User: The target is a LytTR family transcriptional regulator from Alphaproteobacteria.

Target sequence: MAPRPKFLDRLPPRLYGAALYAVEAQDHYLQVYTSRGTDLILLRMSDAIDELGGIEGARVHRSWWIARSAIVKSIKTNGKAMLTLSGDLEVPVSRSYVRALRELGWI

Starting antibody Fv, each chain numbered sequentially: VH: EVQLVESGGGLVQPGGSLRLSCAASGFTIRSYYMHWVRQSPGKGLEWVARIDIKLGVTRYADSVKGRFTISADTSKNTAYLQMNSLRAEDTAIYYCSRSSFNYFGALDYWGQGTLVTVSS VL: DIQMTQSPILLSASVGDRVTITCRASQDIEFNLAWYQQRTNGSPRLLIYSADLLESGVPSRFSGSRSGTDFTLTISSLQPEDEADYYCQQTYISPRTFGAGTKVEIK

Backbone model:
């Protein structure tokens, strides 16, 4: 049995049981996007990545981590990519991550 | 108080062009997705376009792709819809609206609409 | 594109009646469904977002529910001011398609 991701313990009770879609870095905070709402958490992206183990997902930008299950559409333009997640949320994929995502079959 | 005010509608001949404006107040458009939605007796409500201003990403309905361009000017807190090669079927009331993920992409505020009539 | 099939097209009911309007998505859209009200000569007004969350200022007689790809708007006790057109919209992915609408009339 895979361990429960530690990151999920940081969410308020109103988001318990929600599917995690994405985490976005904003200065000193992380904006968290879920199937049932958002929250703002005081945490660095590098520390969040460590805690997100156990959820199939990847960093796609220096400011973004996304869950595989949230990806609805991808569009490639000029060597970059844009992901659209559940709820019509636009997420940029930086050039350094495009190859990795393509190799995973995610784009 | 959040308000969205559309302007620029009018009568235009087929093949013509028109530019709609959506002046926003009570919020900063950069923090939202801005949308155009139109309504006609034959088709009801039809989503037309969306802009993510931060990313510079636009999305369009197939029916207007290549003819319409959504844009924004954050210094004027105003979104625009440039409509080219207009057709009779583009006749509608055009509404401006906004969304954010906090409302799961729902259109939480709408303007009063501006009428576009495309007729010979 | 995701099609939203809304029914009925026309609904005639008396004040105090329980009214239900349904909307079916052509594919899974999770909870990404909004309901709007439009009174004669008015602009659309958000009632329900995320399938079942009530917008601020909307009377509690309005509610939404989801079962798979079937979504329901319920007015528990119809009031005269509820005479309007009602639209569903999927908010899962652009293009953000609407249902065809339901006209609710008071007998």
């Amino acid at each position: 049995m895979a361990p429960r991701p530690k990151f999920l313990d940081r969410l308020p009770p109103r988001l318990y049981g929600a599917a995690l879609y994405a985490v976005e870095a904003q200065d000193h905070y992380l904006q968290v996007y879920t199937s049932r709402g958002t929250d703002l958490i005081l945490l660095r992206m590098s520390d969040a990545i460590d805690e997100l183990g156990g959820i199939e997902g990847a960093r796609v930008h220096r400011s973004w981590w996304i869950a595989r299950s949230a990806i609805v559409k991808s569009i490639k333009t000029n060597g970059k990519a844009m992901l659209t997640l559940s709820g019509d949320l636009e997420v940029p994929v930086s050039r350094s991550y495009v190859r990795a995502l393509r190799e995973l079959g995610w784009i | 108080e959040v308000q969205l005010v559309e302007s620029g509608g009018g009568l235009v001949q087929p093949g013509g062009s028109l530019r709609l404006s959506c002046a926003a107040s009570g919020f900063t458009i950069r923090s939202y997705y801005m949308h155009w939605v139109r309504q006609s007796p034959g088709k009801g409500l039809e989503w037309v376009a969306r802009i993510d201003i931060k990313l510079g990403v636009t999305r369009y309905a197939d029916s207007v792709k290549g003819r319409f361009t959504i844009s924004a000017d954050t210094s004027k807190n105003t979104a625009y819809l440039q409509m080219n090669s207009l057709r009779a079927e583009d006749t509608a009331i055009y509404y401006c609206s906004r969304s954010s993920f906090n409302y799961f992409g729902a259109l939480d505020y709408w303007g009063q609409g501006t009428l576009v009539t495309v007729s010979s | 594109d995701i099609q939203m099939t809304q029914s009925p097209i026309l609904l005639s009911a008396s004040v105090g009646d329980r009214v239900t309007i349904t909307c079916r998505a052509s594919q899974d859209i999770e909870f990404n469904l909004a309901w709007y009200q439009q009174r004669t000569n008015g602009s659309p007004r958000l009632l329900i977002y995320s399938a079942d969350l009530l917008e601020s200022g909307v009377p509690s007689r309005f509610s939404g529910s989801r079962s798979g790809t079937d979504f329901t708007l319920t007015i528990s006790s119809l009031q005269p001011e509820d005479e309007a057109d009602y639209y569903c919209q999927q908010t899962y992915i652009s293009p953000r398609t609407f249902g065809a609408g339901t006209k609710v009339e008071i007998k």

Expert: Every structure and outcome here reflects a computed view of the interface rather than a laboratory measurement.

User: What does heavy-chain F104V do?

Expert: It is predicted to be helpful and becomes the incumbent. In CDR-H3, phenylalanine lies against target Arg36 and Gly37, whereas valine meets Ser35 and Arg36. Light-chain Ser50 shifts its hydrogen bonding from target Arg36 to the Ser35 backbone, and light-chain Leu53 replaces light-chain Phe31 against Arg36. The smaller side chain may let this target loop settle more comfortably.

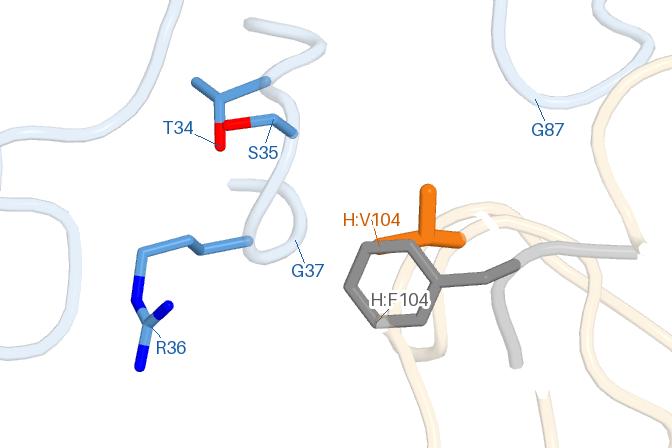
Heavy-chain F104V, with the old side chain gray, the new one orange, and target residues including Ser35, Arg36 and Gly37 blue. Each close-up shows one of several predicted models, with close polar atoms joined by dashes; some don't hold up in repeat predictions, and the text doesn't count them.

User: How about light-chain I93L?

Expert: This replacement is predicted to be harmless, and the incumbent stays. Leucine keeps the CDR-L3 contacts with target Val72 and Thr84 but leaves Lys73, while light-chain Tyr92 loses its backbone hydrogen bond to target Gly87. Either hydrophobic shape seems adequate.

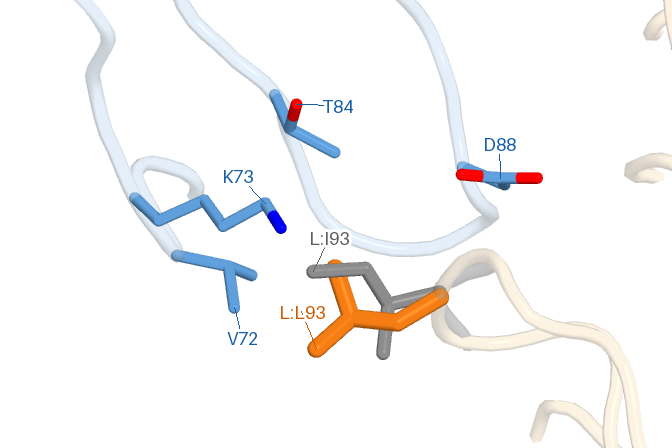
Light-chain I93L beside target Val72, Lys73 and Thr84.

User: And light-chain T91R, in the same loop?

Expert: That is predicted to be harmful, so it is dropped. Threonine only grazes target Gly87 and Asp88, and arginine merely adds a brush with Ser35. The contacts do not explain the loss, though a long, charged side chain may be hard to accommodate here.

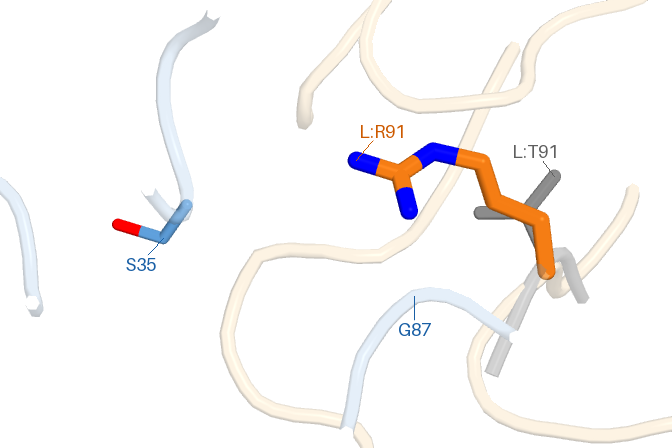
Light-chain T91R near target Ser35 and Gly87.

User: What happens with light-chain Y92D?

Expert: The variant is predicted to be very harmful and is discarded. This CDR-L3 tyrosine rests against target Val72 and Ser86 while its backbone hydrogen-bonds to those of Gly87 and Asp88. Aspartate keeps the backbone pairing but loses the packing, and light-chain Glu30 lets go of target Ser86. Losing nonpolar cover while bringing negative charge near target Asp88 probably outweighs the hydrogen bonds gained with Gly87 and Arg36.

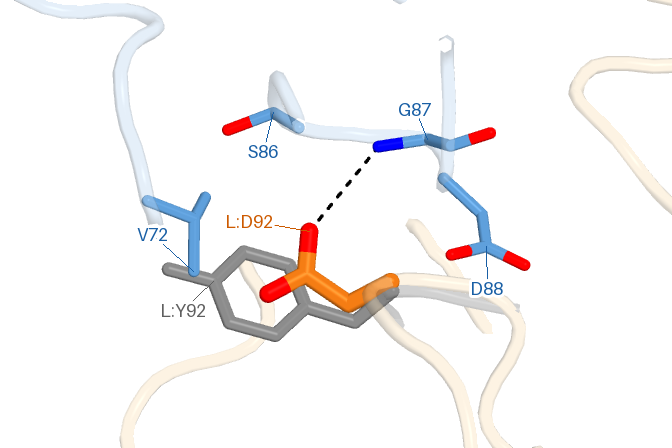
Light-chain Y92D with target Val72, Ser86, Gly87 and Asp88.

User: What about light-chain L53I and R96Y together?

Expert: The pair is predicted to be very harmful, leaving the incumbent in place. In CDR-L2, isoleucine touches target Arg36 as leucine does. In CDR-L3, tyrosine exchanges arginine's salt bridge with target Asp88 for a hydrogen bond, and light-chain Ser94 loses its bonds to that aspartate. Poorer pairing with Asp88 is the likely cause, although neither replacement is tested alone.

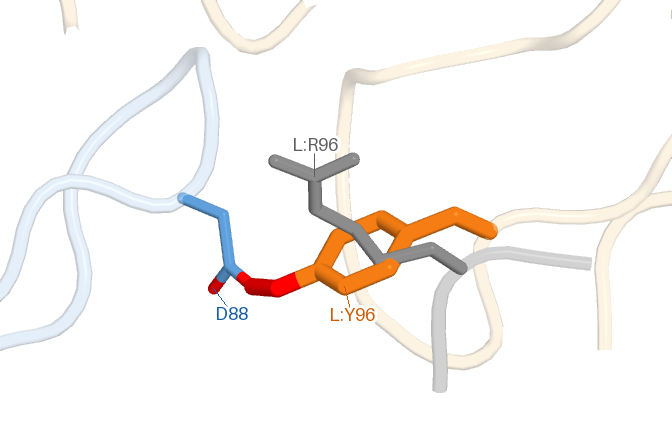
Light-chain R96Y next to target Asp88.

User: How does light-chain N32Q fare?

Expert: It is predicted to be neutral and is not kept. The CDR-L1 asparagine skims target Tyr21, Ser86 and Gly87. The longer glutamine hydrogen-bonds to Tyr21 and sits against Gly87, yet these closer contacts bring no clear advantage.

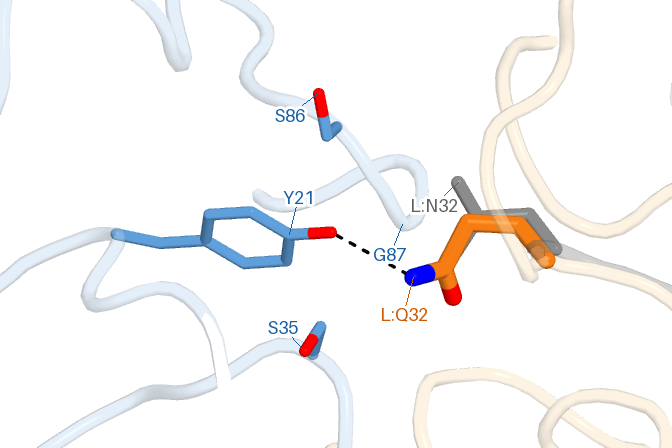
Light-chain N32Q among target Tyr21, Ser86 and Gly87.

User: What does light-chain Y92I give?

Expert: A replacement predicted to be harmless, with the incumbent unchanged. Isoleucine still covers target Val72 and Ser86 and keeps the backbone bond to Asp88, though not to Gly87. The CDR-H3 contacts with target Thr38 also disappear. Set beside the aspartate variant, this suggests that nonpolar packing matters here more than an aromatic ring.

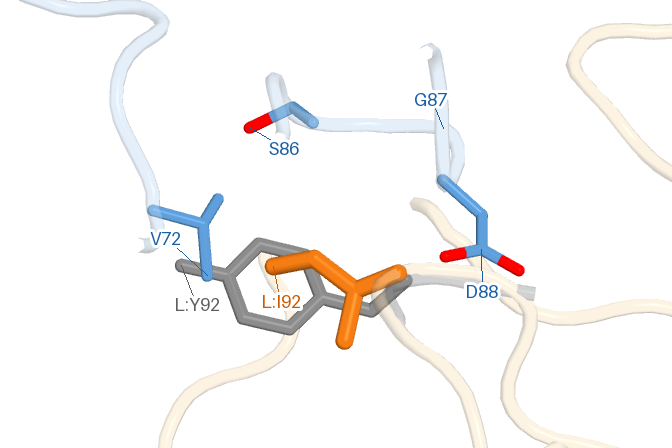
Light-chain Y92I beside target Val72, Ser86, Gly87 and Asp88.

User: And light-chain T91V combined with Y92F?

Expert: Together they are predicted to be harmless, but neither is carried forward. Valine, close to threonine in size, stays just at the edge of target Gly87 and Asp88. Phenylalanine preserves tyrosine's packing and backbone bonds, so both hydroxyl groups appear dispensable.

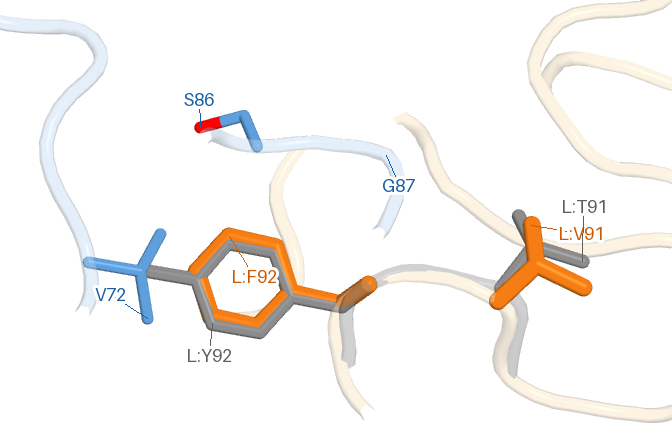
Light-chain T91V and Y92F near target Val72, Ser86 and Gly87.

User: What comes of heavy-chain V104F with light-chain E30Q?

Expert: This combination is predicted to be harmful and is set aside. In CDR-L1, glutamine retains glutamate's hydrogen bonds to target Tyr21 and Ser86. The restored phenylalanine reaches target Gly37 again, but light-chain Ser50 loses target Ser35 and light-chain Leu53 loses target Arg36. Given the first variant, the reversal is the likelier cause, though glutamine may contribute.

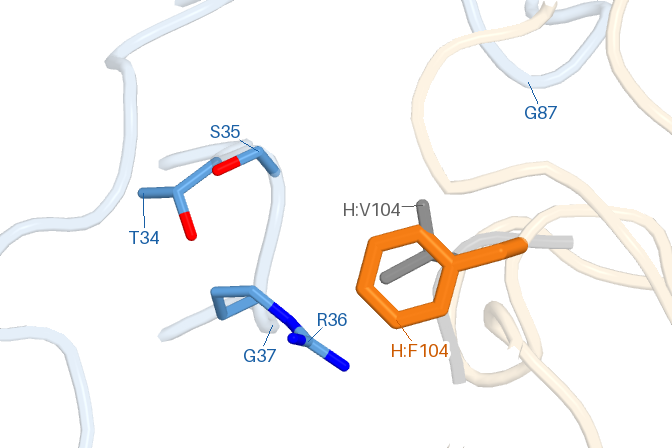
Heavy-chain V104F alongside target Ser35, Arg36 and Gly37.

User: What about light-chain N32S?

Expert: Serine is predicted to be harmless, and the incumbent stands. Of asparagine's faint contacts, only that with target Gly87 remains, while light-chain Ser50 gains hydrogen bonds to target Arg36. With both shorter and longer polar side chains tolerated, this position seems to contribute little.

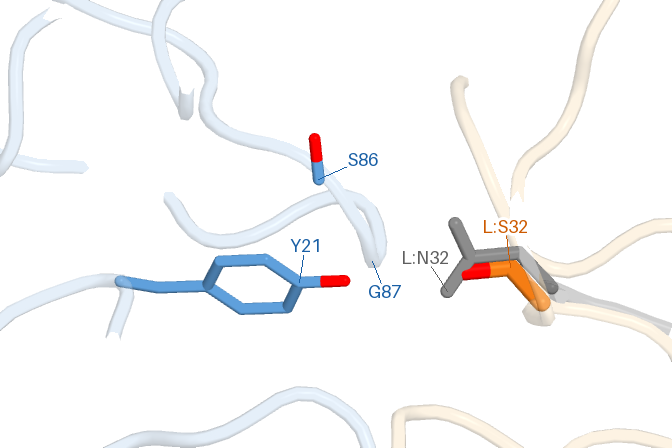
Light-chain N32S with target Tyr21, Ser86 and Gly87.

User: How does heavy-chain F101Y turn out?

Expert: The predicted effect is neutral, so phenylalanine stays. Its CDR-H3 ring nestles among target Tyr21, Tyr33, Thr38, Gly87 and Leu89. Tyrosine keeps most of this, giving up Tyr21 and adding a hydrogen bond to the target Ser86 backbone. The gain may simply offset the lost packing and the cost of taking a hydroxyl out of water.

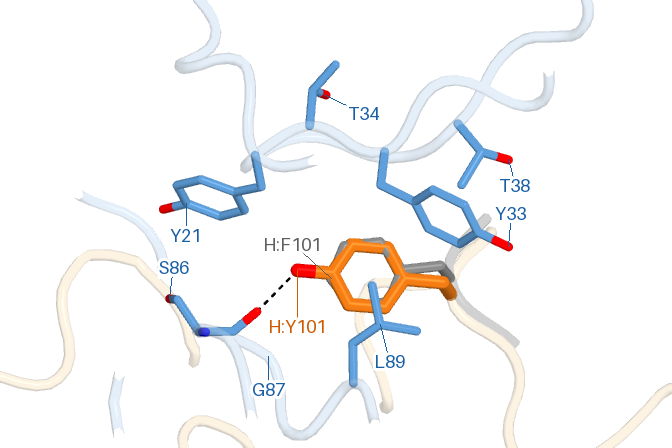
Heavy-chain F101Y amid target Tyr21, Tyr33, Thr38, Ser86 and Leu89.

User: And light-chain L53N?

Expert: It is predicted to be harmless, without displacing the incumbent. Leucine leans on target Arg36, whereas asparagine hydrogen-bonds to it. Arginine offers both a nonpolar stem and a polar tip, which may be why either partner serves.

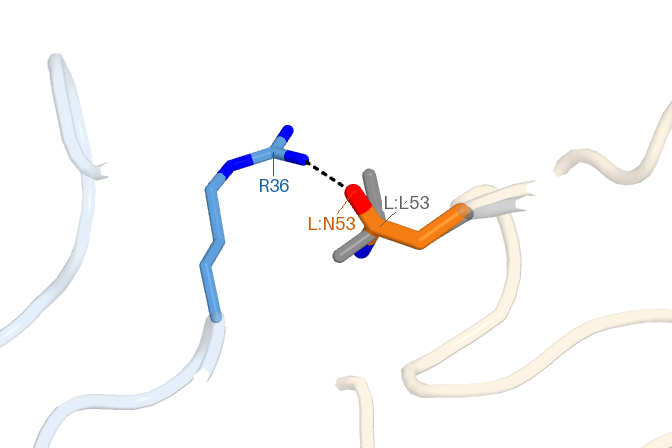
Light-chain L53N next to target Arg36.

User: What do heavy-chain D52N and V57T do together?

Expert: They are predicted to be helpful, and both join heavy-chain F104V in the new incumbent. In CDR-H2, aspartate scarcely reaches target Glu90, and valine lies against Met82 and Glu90. Asparagine and threonine each hydrogen-bond to Glu90 instead. Heavy-chain Tyr33 also takes over from heavy-chain Arg50 in bonding to the target Asp88 backbone. Removing a negative charge and supplying donors plausibly suits the glutamate, but the credit cannot be divided between the replacements.

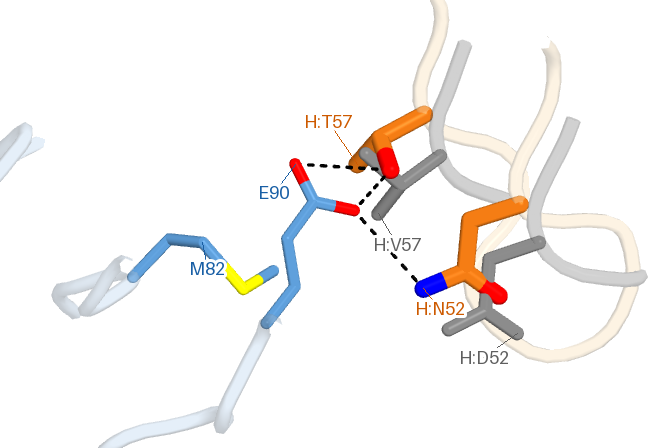
Heavy-chain D52N and V57T beside target Met82 and Glu90.

User: What is the effect of light-chain E30L?

Expert: Leucine is predicted to be harmless there, but is not adopted. Glutamate's hydrogen bonds to target Tyr21 and Ser86 give way to glancing contact, and heavy-chain Tyr33 loses its bond to target Asp88. Light-chain Asn32 picks up a bond to target Ser86, perhaps compensating.

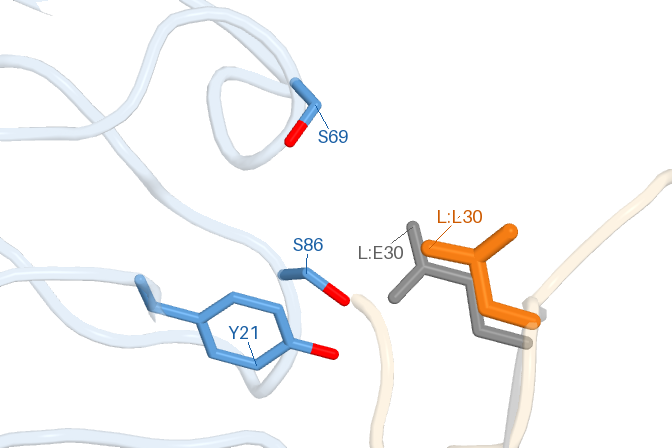
Light-chain E30L near target Tyr21, Ser69 and Ser86.

User: How about heavy-chain N102S with light-chain S94Y?

Expert: This variant is predicted to be very harmful, so the incumbent remains. In CDR-H3, serine loses asparagine's hydrogen bond to target Thr38. In CDR-L3, tyrosine still bonds to target Asp88, but no longer through its own backbone, and light-chain Tyr92 loses its backbone pairing with target Gly87 and Asp88. The bulky ring may push the loop out of position. The Thr38 bond also vanishes harmlessly with light-chain Y92I, which points toward S94Y without isolating it.

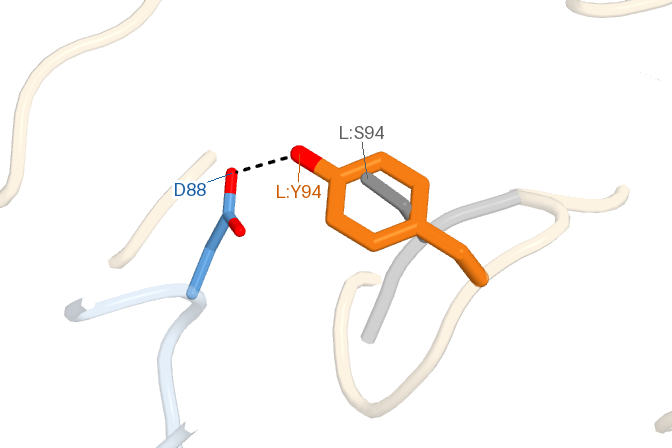
Light-chain S94Y against target Asp88.

User: Which design is best overall, and what does this target want?

Expert: The best carries heavy-chain D52N, V57T and F104V with the original light chain. Together these are predicted to be very helpful relative to the start, and the interface is modelled with confidence.

Its sequence: VH: EVQLVESGGGLVQPGGSLRLSCAASGFTIRSYYMHWVRQSPGKGLEWVARINIKLGTTRYADSVKGRFTISADTSKNTAYLQMNSLRAEDTAIYYCSRSSFNYVGALDYWGQGTLVTVSS VL: DIQMTQSPILLSASVGDRVTITCRASQDIEFNLAWYQQRTNGSPRLLIYSADLLESGVPSRFSGSRSGTDFTLTISSLQPEDEADYYCQQTYISPRTFGAGTKVEIK

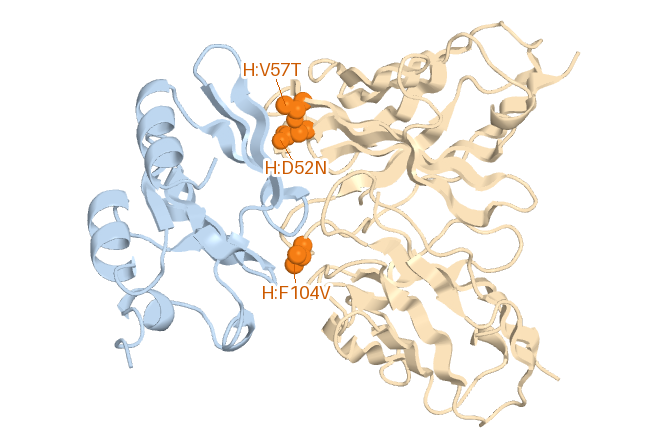
The whole final complex, with the target pale blue, the binder pale orange, and heavy-chain D52N, V57T and F104V as orange spheres.

The predictions favor positive charges and hydrogen-bond donors around target Asp88 and Glu90. Heavy-chain Arg50 forms salt bridges with both. Glu90 also takes heavy-chain Arg59 and the neutral donors at heavy-chain 52 and 57, while Asp88 takes light-chain Arg96 and a small serine at light-chain 94.

Around this polar core, they favor hydrophobic side chains at light-chain 92 and 93 over target Val72, with the CDR-L3 backbone paired to the target's. Either aromatic ring serves at heavy-chain 101, and compact valine is preferred to phenylalanine at heavy-chain 104. Light-chain 30, 32 and 53 appear more permissive.

They argue against aspartate at light-chain 92, arginine at light-chain 91 and, on the evidence of paired replacements, tyrosine at light-chain 94 or 96. Extra hydrogen bonds elsewhere bring no clear predicted gain, so the priority is to preserve the network around target Asp88 and Glu90.